Q: The target is the carrier domain of linear gramicidin synthase subunit A from Brevibacillus parabrevis: APTDELEQQLAQVWSHVLGIPQMGIDDHFLERGGDSIKVMQLIHQLKNIGLSLRYDQLFTHPTIRQLKRLLTEQK

The starting antibody Fv, numbered sequentially along each chain, is: VH: QVQLVQSGAEVKKPGASVKVSCKASGYTLNRNSIHWVRQAPGQGLEWMGWILAGLGLTNYAQKVQGRVTMTADTSTSTAYMDLRSLRSDDTAVYYCARSTVLRGLEVWGQGTTVTVSS VL: DIVMTQTPLSLSVTPGQPASISCKSSQSLVDSNGVSRLYWYLQKPGQPPQLLIYEASNRASGVPDRFSGSGSGTDFTLKISRVEAEDVGIYYCMQNHRLPQTFGQGTKVEIK

The two are predicted to dock like this:
């Protein structure tokens, strides 16, 4: 389950984009109903909270855990 | 330079509501989360919740769940915290603060004193 | 909720001398990436809190290097190598590992 501020925020955005009530941090975006259109929606929504990501980064980091690692290493 | 400027002090009776504003300058409000933290007289800090201003998504501390509404107006770069059904133990200084990707609460408003007394 | 316990609650320090503040959490603050989600704030008299240290050991922008944070897991320390008059105030630790975010009780630092 999401714990810290970033995990909770990512989970809220992912649940919003996928139209589902909850996301675990190890749930795979594509396995939970994501597709190329929803990946583009996710990129757009993450930009709205100050997180700029490329399409390939979301594809290679399709879980909240993996994406958090990417975002915190870029700091 | 990033600043958060809050609305002025409020005196309220029990059962009333208060709405505190928090205006951002020097950045676009919709890019970060805005947190609300309060501090009762002579006491420590208590986190109340956040809003992702660009999306309107909120998360509230359980202690205030059901009595608080946090909103944002990105066109005016202003966040709001509305606390209803006020009690005397809601007397506190209310702060808004900006958070950026796990860097903590880097920018704080000056605080808004809310006094609840009969 | 994660309970954050600070010791001491009050410190009186001769100017130029070191100060040390302990913060202990009721649960580990280590996240999935091995980072301790522990933060230190200073609230000077009459001012809002200001961020000093993020993620246990990183100084925030503009914070003098006499401030250092250390620790991991549940036990954390803030050190001031030489206390100056401007360092007076109440220091708070805060965890951002699990909602709700919670603060320690505060440690008041005074100059004697």
């Amino acid at each position: 389950a999401p714990t810290d501020e970033l995990e909770q925020q990512l989970a809220q955005v992912w649940s919003h984009v996928l139209g589902i009530p909850q996301m675990g941090i190890d749930d795979h975006f594509l396995e939970r109903g994501g597709d190329s259109i929803k990946v583009m929606q996710l990129i757009h929504q993450l930009k709205n909270i100050g997180l700029s990501l490329r399409y390939d980064q979301l594809f290679t980091h399709p879980t909240i855990r993996q994406l958090k690692r990417l975002l915190t290493e870029q700091k | 330079q990033v600043q958060l400027v809050q609305s002025g002090a409020e005196v309220k009776k029990p059962g009333a509501s208060v709405k505190v504003s928090c205006k951002a300058s020097g950045y676009t409000l919709n890019r970060n989360s805005i947190h609300w933290v309060r501090q009762a007289p002579g006491q420590g800090l208590e986190w109340m919740g956040w809003i992702l201003a660009g999306l309107g998504l909120t998360n509230y501390a359980q202690k205030v769940q059901g009595r608080v509404t946090m909103t944002a107006d990105t066109s005016t770069s202003t966040a709001y915290m509305d606390l209803r059904s006020l009690r005397s133990d809601d007397t506190a200084v209310y702060y808004c603060a900006r958070s950026t990707v796990l860097r903590g609460l880097e920018v704080w408003g000056q605080g808004t004193t809310v006094t609840v007394s009969s | 909720d994660i309970v954050m316990t600070q010791t001491p609650l009050s410190l009186s320090v001769t100017p130029g001398q070191p100060a040390s503040i302990s913060c202990k959490s009721s649960q580990s603050l280590v996240d999935s990436n091995g980072v301790s989600r522990l933060y230190w704030y200073l609230q000077k008299p009459g001012q809002p809190p200001q961020l000093l240290i993020y993620e246990a050991s990183n100084r925030a922008s503009g914070v003098p290097d006499r401030f250092s944070g250390s620790g991991s897991g549940t036990d954390f320390t803030l050190k001031i190598s030489r206390v100056e008059a401007e360092d007076v105030g109440i220091y708070y630790c805060m965890q951002n590992h699990r909602l709700p975010q919670t603060f320690g009780q505060g440690t008041k630092v005074e100059i004697k």

A: Every structure and outcome here is a computed view of the interface, not a laboratory measurement.

Q: In the first trial, is light His97Arg favourable or unfavourable for binding?

A: Neither; it is predicted to be neutral, so the starting design remains the baseline. Both residues hydrogen-bond to target Thr3 and pair backbone to backbone with target Asp4. That main-chain bond may explain why the side chain can change.

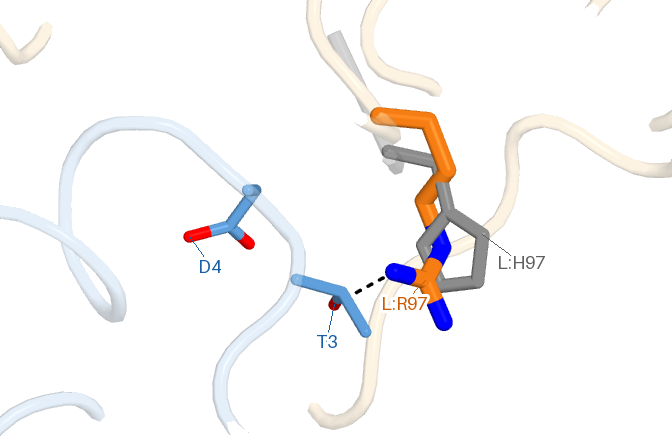
Light His97Arg, with the old side chain in gray, the new one in orange, and target Thr3 and Asp4 in blue. Only one of the repeated predictions is pictured each time, with dashes for its possible hydrogen bonds; only those that persist from model to model count as bonds in the text.

Q: Does light Asn96Arg leave affinity intact?

A: No, predicted affinity drops. Light Asn96 hydrogen-bonds to target Glu5, whereas the arginine variant cannot be placed reliably. The charge suits a glutamate, but the longer side chain may not fit.

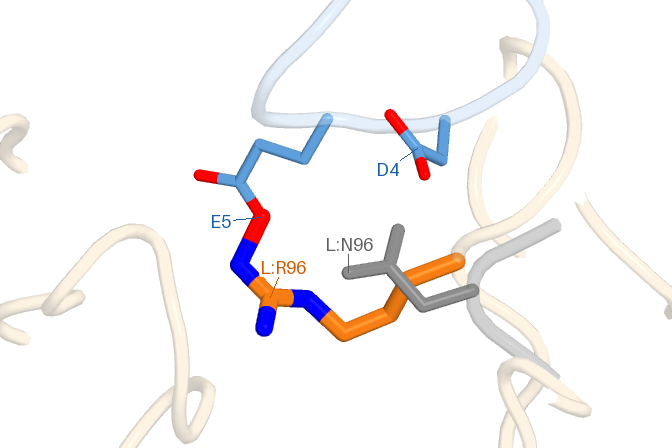
Light Asn96Arg beside target Asp4 and Glu5.

Q: After heavy Leu102Arg, does binding go down?

A: Yes, predicted binding falls steeply. Heavy Leu102 rests against target Leu6, and with arginine no dependable pose emerges. A charged group is probably a poor partner for that hydrophobic spot.

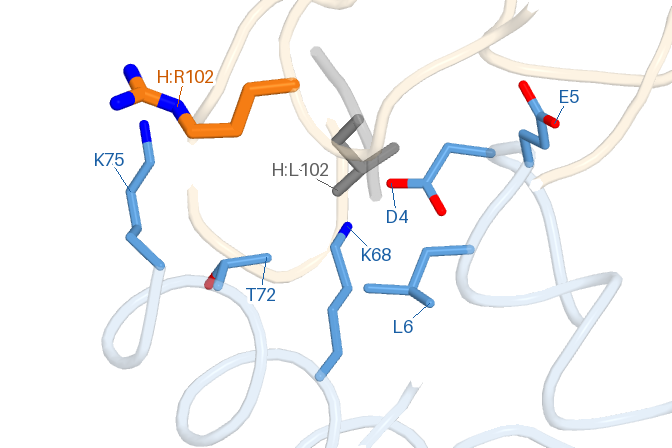
Heavy Leu102Arg with target Leu6, Lys68, Thr72 and Lys75.

Q: What do heavy Val101Ile and light Leu99Met together do to the interaction?

A: Nothing notable; the modelled interaction holds. Heavy Val101 only grazes the target, while isoleucine packs against target Leu51, Leu71 and Thr72. Light Met99 keeps leucine's contact with target Gln8 and adds Thr3, Asp4 and Glu5. Heavy Trp50 loses some packing, however, which may offset these gains. Neither edit is kept.

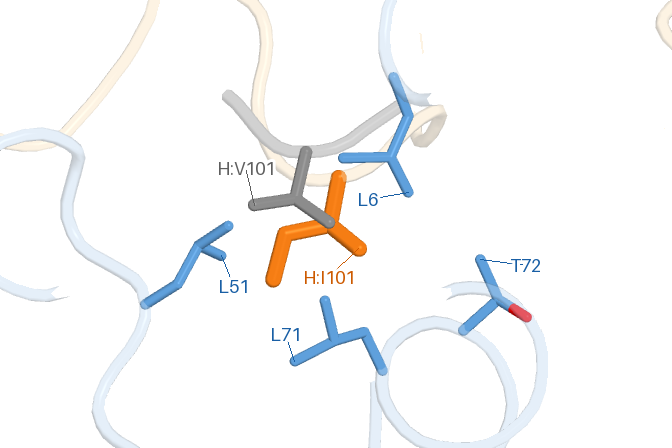
Heavy Val101Ile among target Leu6, Leu51, Leu71 and Thr72.

Q: Is binding preserved with heavy Ser33Thr plus light Asn33Asp?

A: Yes, it is essentially preserved in the prediction, and the baseline stays. Heavy Ser33 hydrogen-bonds to target Glu5 and Gln9; threonine keeps only the latter. Light Asp33 gives up asparagine's hold on target Arg69. New bonds elsewhere, including heavy Thr100 to target Lys75, may compensate.

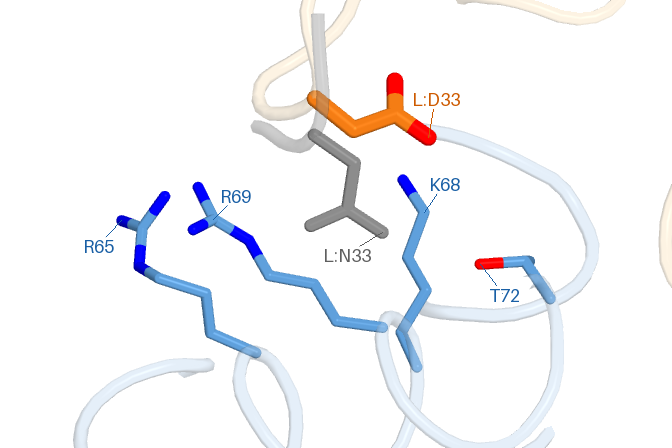
Light Asn33Asp near target Arg65, Lys68, Arg69 and Thr72.

Q: Is light Gln101Tyr favourable or unfavourable?

A: Unfavourable, by prediction. Light Gln101 only brushes target Glu5, and the tyrosine variant has no trustworthy pose. The ring may crowd its surroundings, but there are no contacts to confirm this.

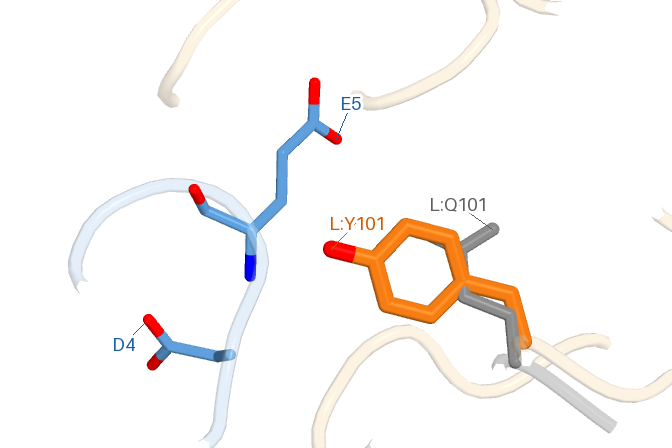
Light Gln101Tyr beside target Asp4 and Glu5.

Q: Does heavy Trp50Thr leave affinity intact?

A: No, computed affinity drops sharply. Heavy Trp50, in CDR-H2, lays its broad ring across target Glu5, Gln8 and Gln9. Threonine is probably too small to cover that stretch of helix, and the variant's placement is uncertain.

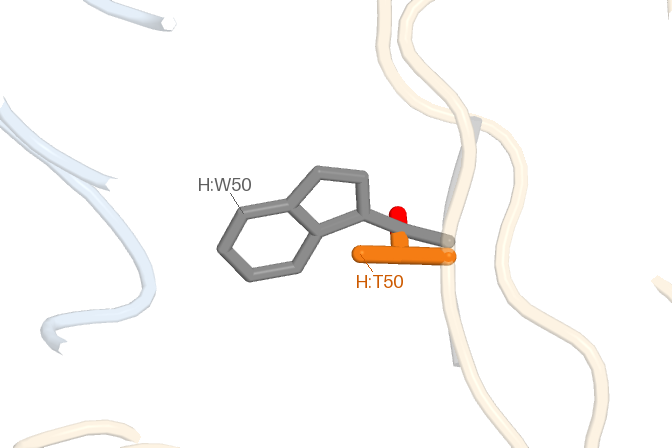
Heavy Trp50Thr, with the old binder laid onto the new pose and no target residue near enough to draw.

Q: Does binding go down after heavy His35Tyr?

A: Yes, it is predicted to go down a long way. Heavy His35 both hydrogen-bonds to target Glu5 and packs against it. Tyrosine yields no reliable pose, perhaps because its larger ring cannot put a donor in the same place.

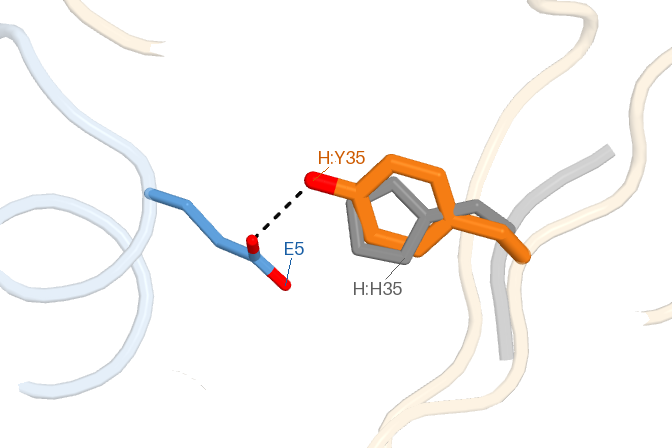
Heavy His35Tyr next to target Glu5.

Q: What does light Leu99Gly do to the interaction?

A: Little; the predicted interaction holds and the baseline is unchanged. Leucine's packing against target Gln8 disappears, but glycine makes a main-chain bond with target Thr3, and heavy Asn59 bonds to target Gln8. This leucine side chain appears dispensable.

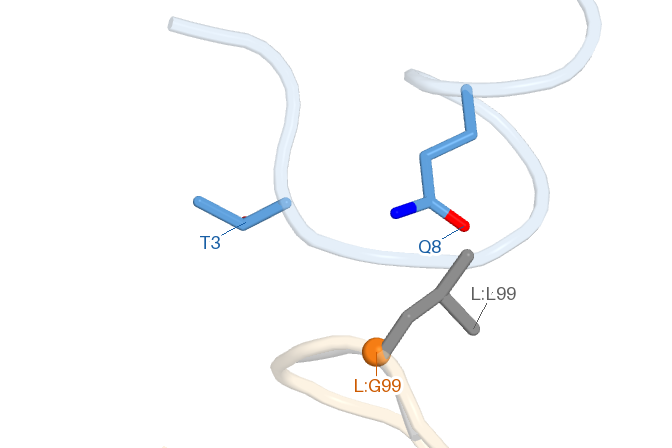
Light Leu99Gly with target Thr3 and Gln8.

Q: Is binding preserved when light Arg37Leu accompanies light Gln101Tyr?

A: Yes, modelled binding is essentially preserved, though the pair is not adopted. Light Arg37's salt bridge to target Asp4 becomes simple packing, and its like-charge encounter with target Lys68 ends. Light Tyr101 now packs against target Glu5 and bonds to the backbone of target Thr3 and Glu5. Since tyrosine alone does worse, the leucine seems to compensate for it or make room.

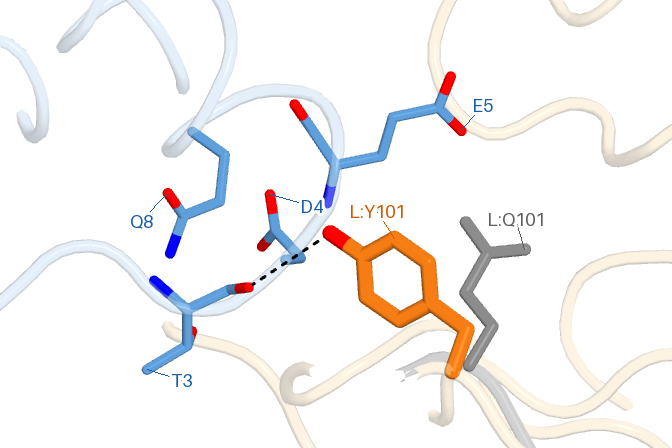
Light Gln101Tyr with target Thr3, Asp4, Glu5 and Gln8.

Q: Is light Ser32Thr favourable or unfavourable for binding?

A: Slightly favourable in the prediction, and it becomes the baseline. Threonine keeps serine's hydrogen bond to target Glu7 but loses the packing against target Arg65, while light Asn33 lets go of target Arg69. The contacts do not explain this small gain.

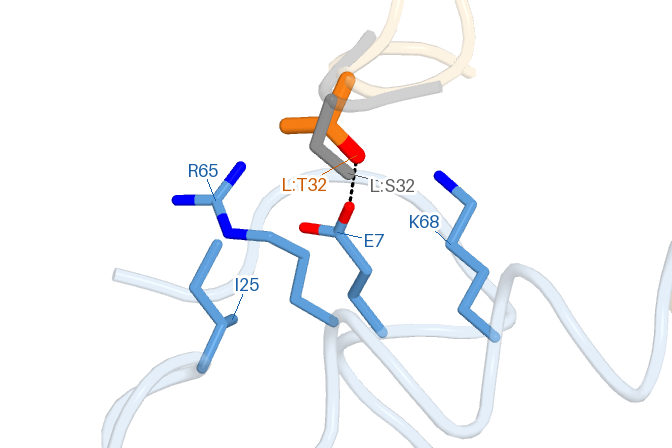
Light Ser32Thr among target Glu7, Ile25, Arg65 and Lys68.

Q: On that baseline, does heavy Arg31Ser leave affinity intact?

A: Predicted affinity actually increases, and the edit is carried forward. In the baseline, heavy Arg31 merely skims target Asn48 and Ile49. Serine makes a backbone-to-backbone bond with target Gly50, as arginine does in the starting design. A small, uncharged side chain may let CDR-H1 settle more easily against this target loop.

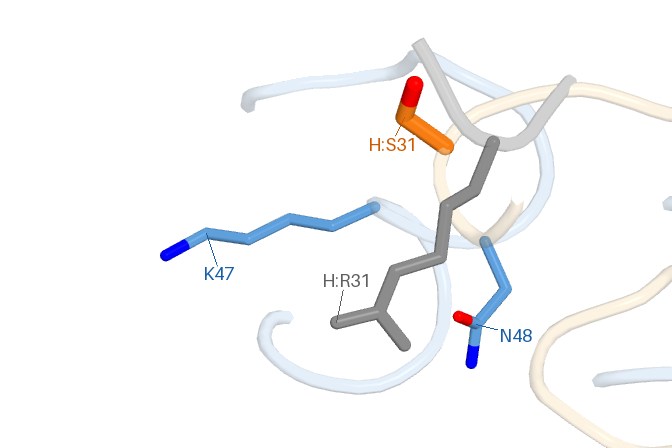
Heavy Arg31Ser near target Lys47 and Asn48.

Q: With both of those edits in place, does binding go down after light Asn96Arg?

A: Yes, computed binding goes down heavily. Arginine replaces asparagine's hydrogen bond with a salt bridge to target Glu5, but heavy Val101 loses its packing against that glutamate. Both trials of this edit suggest that fit matters more here than complementary charge.

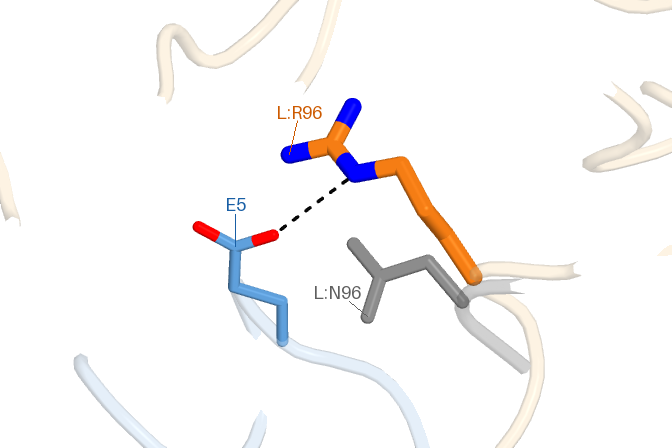
Light Asn96Arg next to target Glu5.

Q: What does heavy Val101Ile do on its own?

A: It loosens the predicted interaction. In this baseline, valine sits against target Glu5 and Leu6; isoleucine trades them for target Leu51, and heavy Ser31 loses its bond to target Gly50. The earlier neutral trial includes a second edit and starts from a scarcely engaged valine, so there may now be more to lose.

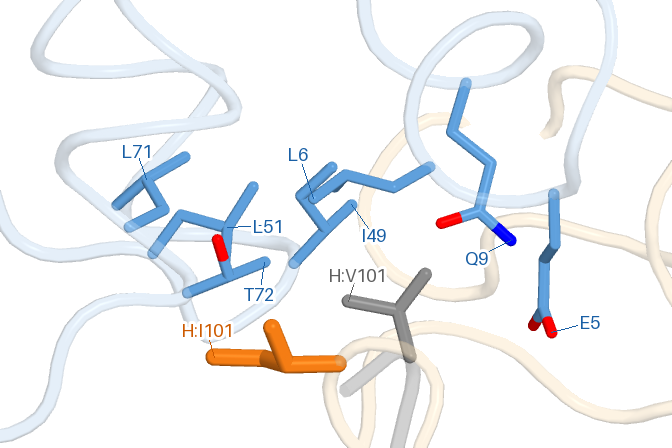
Heavy Val101Ile with target Glu5, Leu6, Leu51 and their neighbours.

Q: Is binding preserved in the heavy Thr58Leu variant?

A: No, it is predicted to be greatly reduced. Heavy Thr58 bonds through its backbone to target Gln12, and the leucine variant lacks a convincing pose. Leucine has the same backbone groups, so threonine's side chain may help hold the local shape.

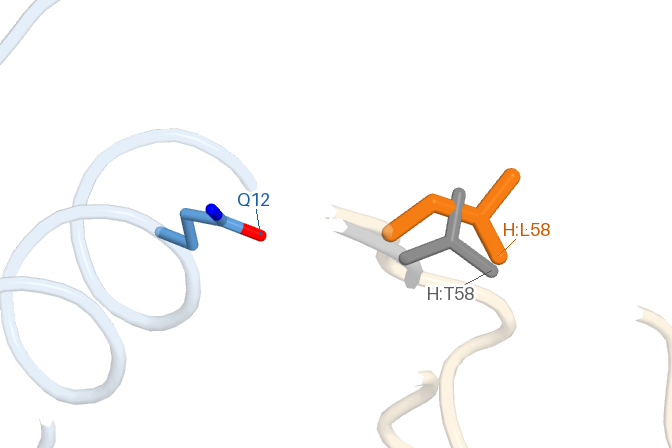
Heavy Thr58Leu beside target Gln12.

Q: Is heavy Asn32Thr favourable or unfavourable?

A: Unfavourable, as modelled. Asparagine lies loosely by target Asn48, Ile49 and Gly50, whereas threonine packs against target Ile49 and bonds to its backbone. Meanwhile heavy Ser31 loses target Gly50 and heavy Leu52 loses target Ile49, so the new contacts may displace more useful ones.

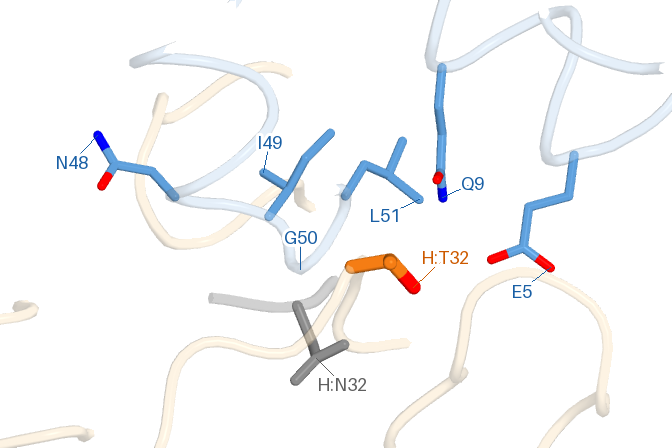
Heavy Asn32Thr with target Asn48, Ile49, Gly50 and nearby residues.

Q: Do heavy Asn32Thr and heavy Leu52Ile together leave affinity intact?

A: Expected affinity actually rises, and both edits enter the baseline. Heavy Thr32 now bonds backbone to backbone with target Asn48, and heavy Ser31 keeps its bond. Heavy Ile52 retains leucine's packing against target Gln9, Gln12 and Ile49 and adds Asn48. Its different branching may accommodate the threonine, but no trial shows what isoleucine does alone.

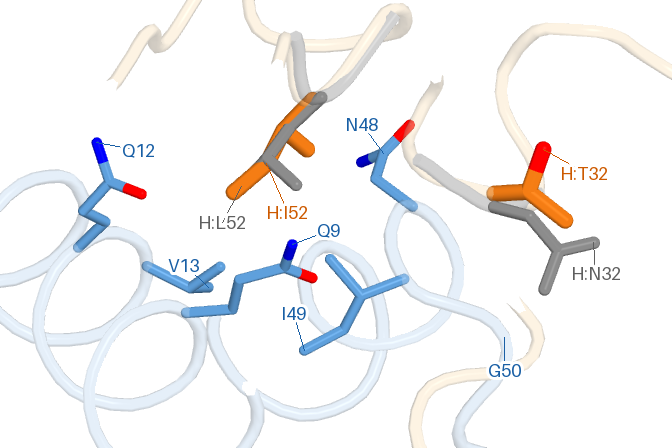
Heavy Leu52Ile and heavy Asn32Thr with target Gln9, Gln12, Val13, Asn48, Ile49 and Gly50.

Q: After light Leu99Met alone, does binding go down?

A: No, predicted binding stays level, and leucine is retained. Methionine again keeps target Gln8, reaches target Asp4 and Glu5, and makes a main-chain bond with target Thr3, while heavy Leu102 loses target Leu6. Together with the glycine trial, this suggests a tolerant position where extra contact buys little.

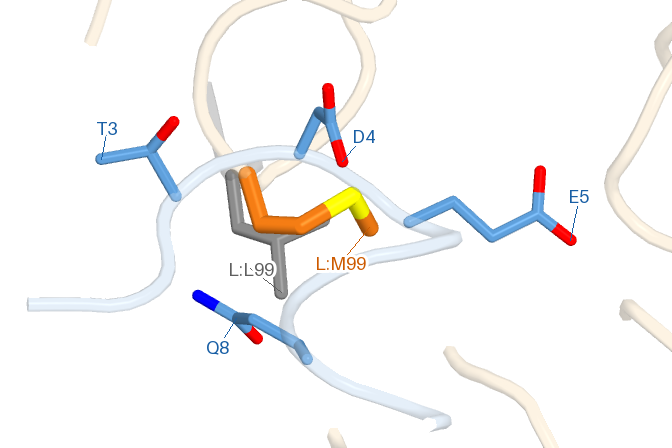
Light Leu99Met with target Thr3, Asp4, Glu5 and Gln8.

Q: What does heavy Leu57Phe do to the interaction?

A: It loosens the modelled interaction severely. Phenylalanine keeps leucine's contacts with target Gln12 and His16 and adds Val13. But heavy Leu55 loses target Val13, heavy Ile52 loses target Gln12, and heavy Thr32 loses its bond to target Asn48. The ring probably unsettles neighbours that already fit well.

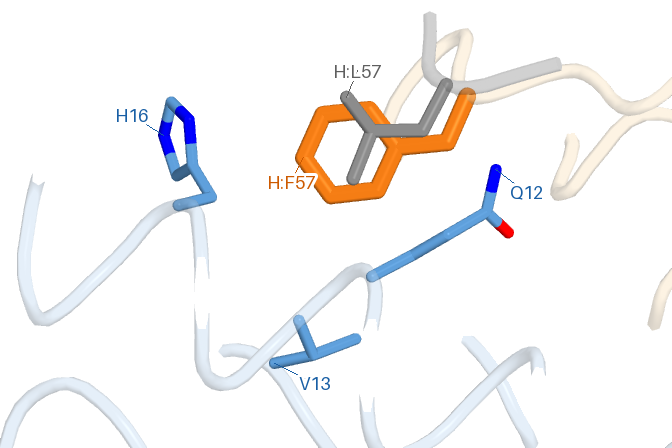
Heavy Leu57Phe against target Gln12, Val13 and His16.

Q: Which design comes out best overall?

A: The one carrying light Ser32Thr with heavy Arg31Ser, Asn32Thr and Leu52Ile. It is predicted to bind far better than the start, with a confidently modelled interface. Its sequence is: VH: QVQLVQSGAEVKKPGASVKVSCKASGYTLNSTSIHWVRQAPGQGLEWMGWIIAGLGLTNYAQKVQGRVTMTADTSTSTAYMDLRSLRSDDTAVYYCARSTVLRGLEVWGQGTTVTVSS VL: DIVMTQTPLSLSVTPGQPASISCKSSQSLVDTNGVSRLYWYLQKPGQPPQLLIYEASNRASGVPDRFSGSGSGTDFTLKISRVEAEDVGIYYCMQNHRLPQTFGQGTKVEIK

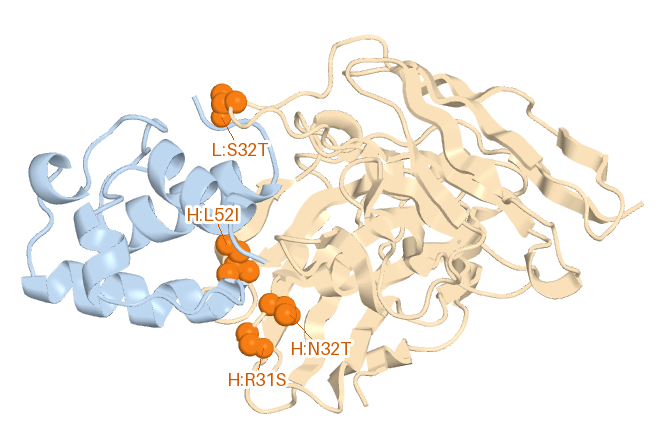
The whole final complex, with the target in pale blue, the binder in pale orange and the side chains that differ from the start as orange spheres.

Q: What does this target want from a binder?

A: The predictions favour compact polar side chains around target Glu5, which takes hydrogen bonds from heavy His35 and Ser99 and from light Asn96 and Gln101. Along the same target helix they favour a broad aromatic, heavy Trp50, followed by aliphatic heavy Ile52, Leu55 and Leu57, with heavy Thr58 presenting its backbone to target Gln12. Heavy Val101 and Leu102 supply hydrophobic cover for target Leu6.

Near target Asn48 and Gly50, they favour small residues that allow backbone pairing: heavy Ser31, and heavy Thr32 provided heavy Ile52 accompanies it. Light positions 97 and 99 tolerate the replacements tried.

They disfavour arginine at light 96 or heavy 102, shrinking heavy Trp50 to threonine, and added bulk at heavy 35, 57 and 58. Larger residues at heavy 101 and light 101 also do worse when introduced alone. An added contact, even a salt bridge, is best judged alongside what its neighbours lose.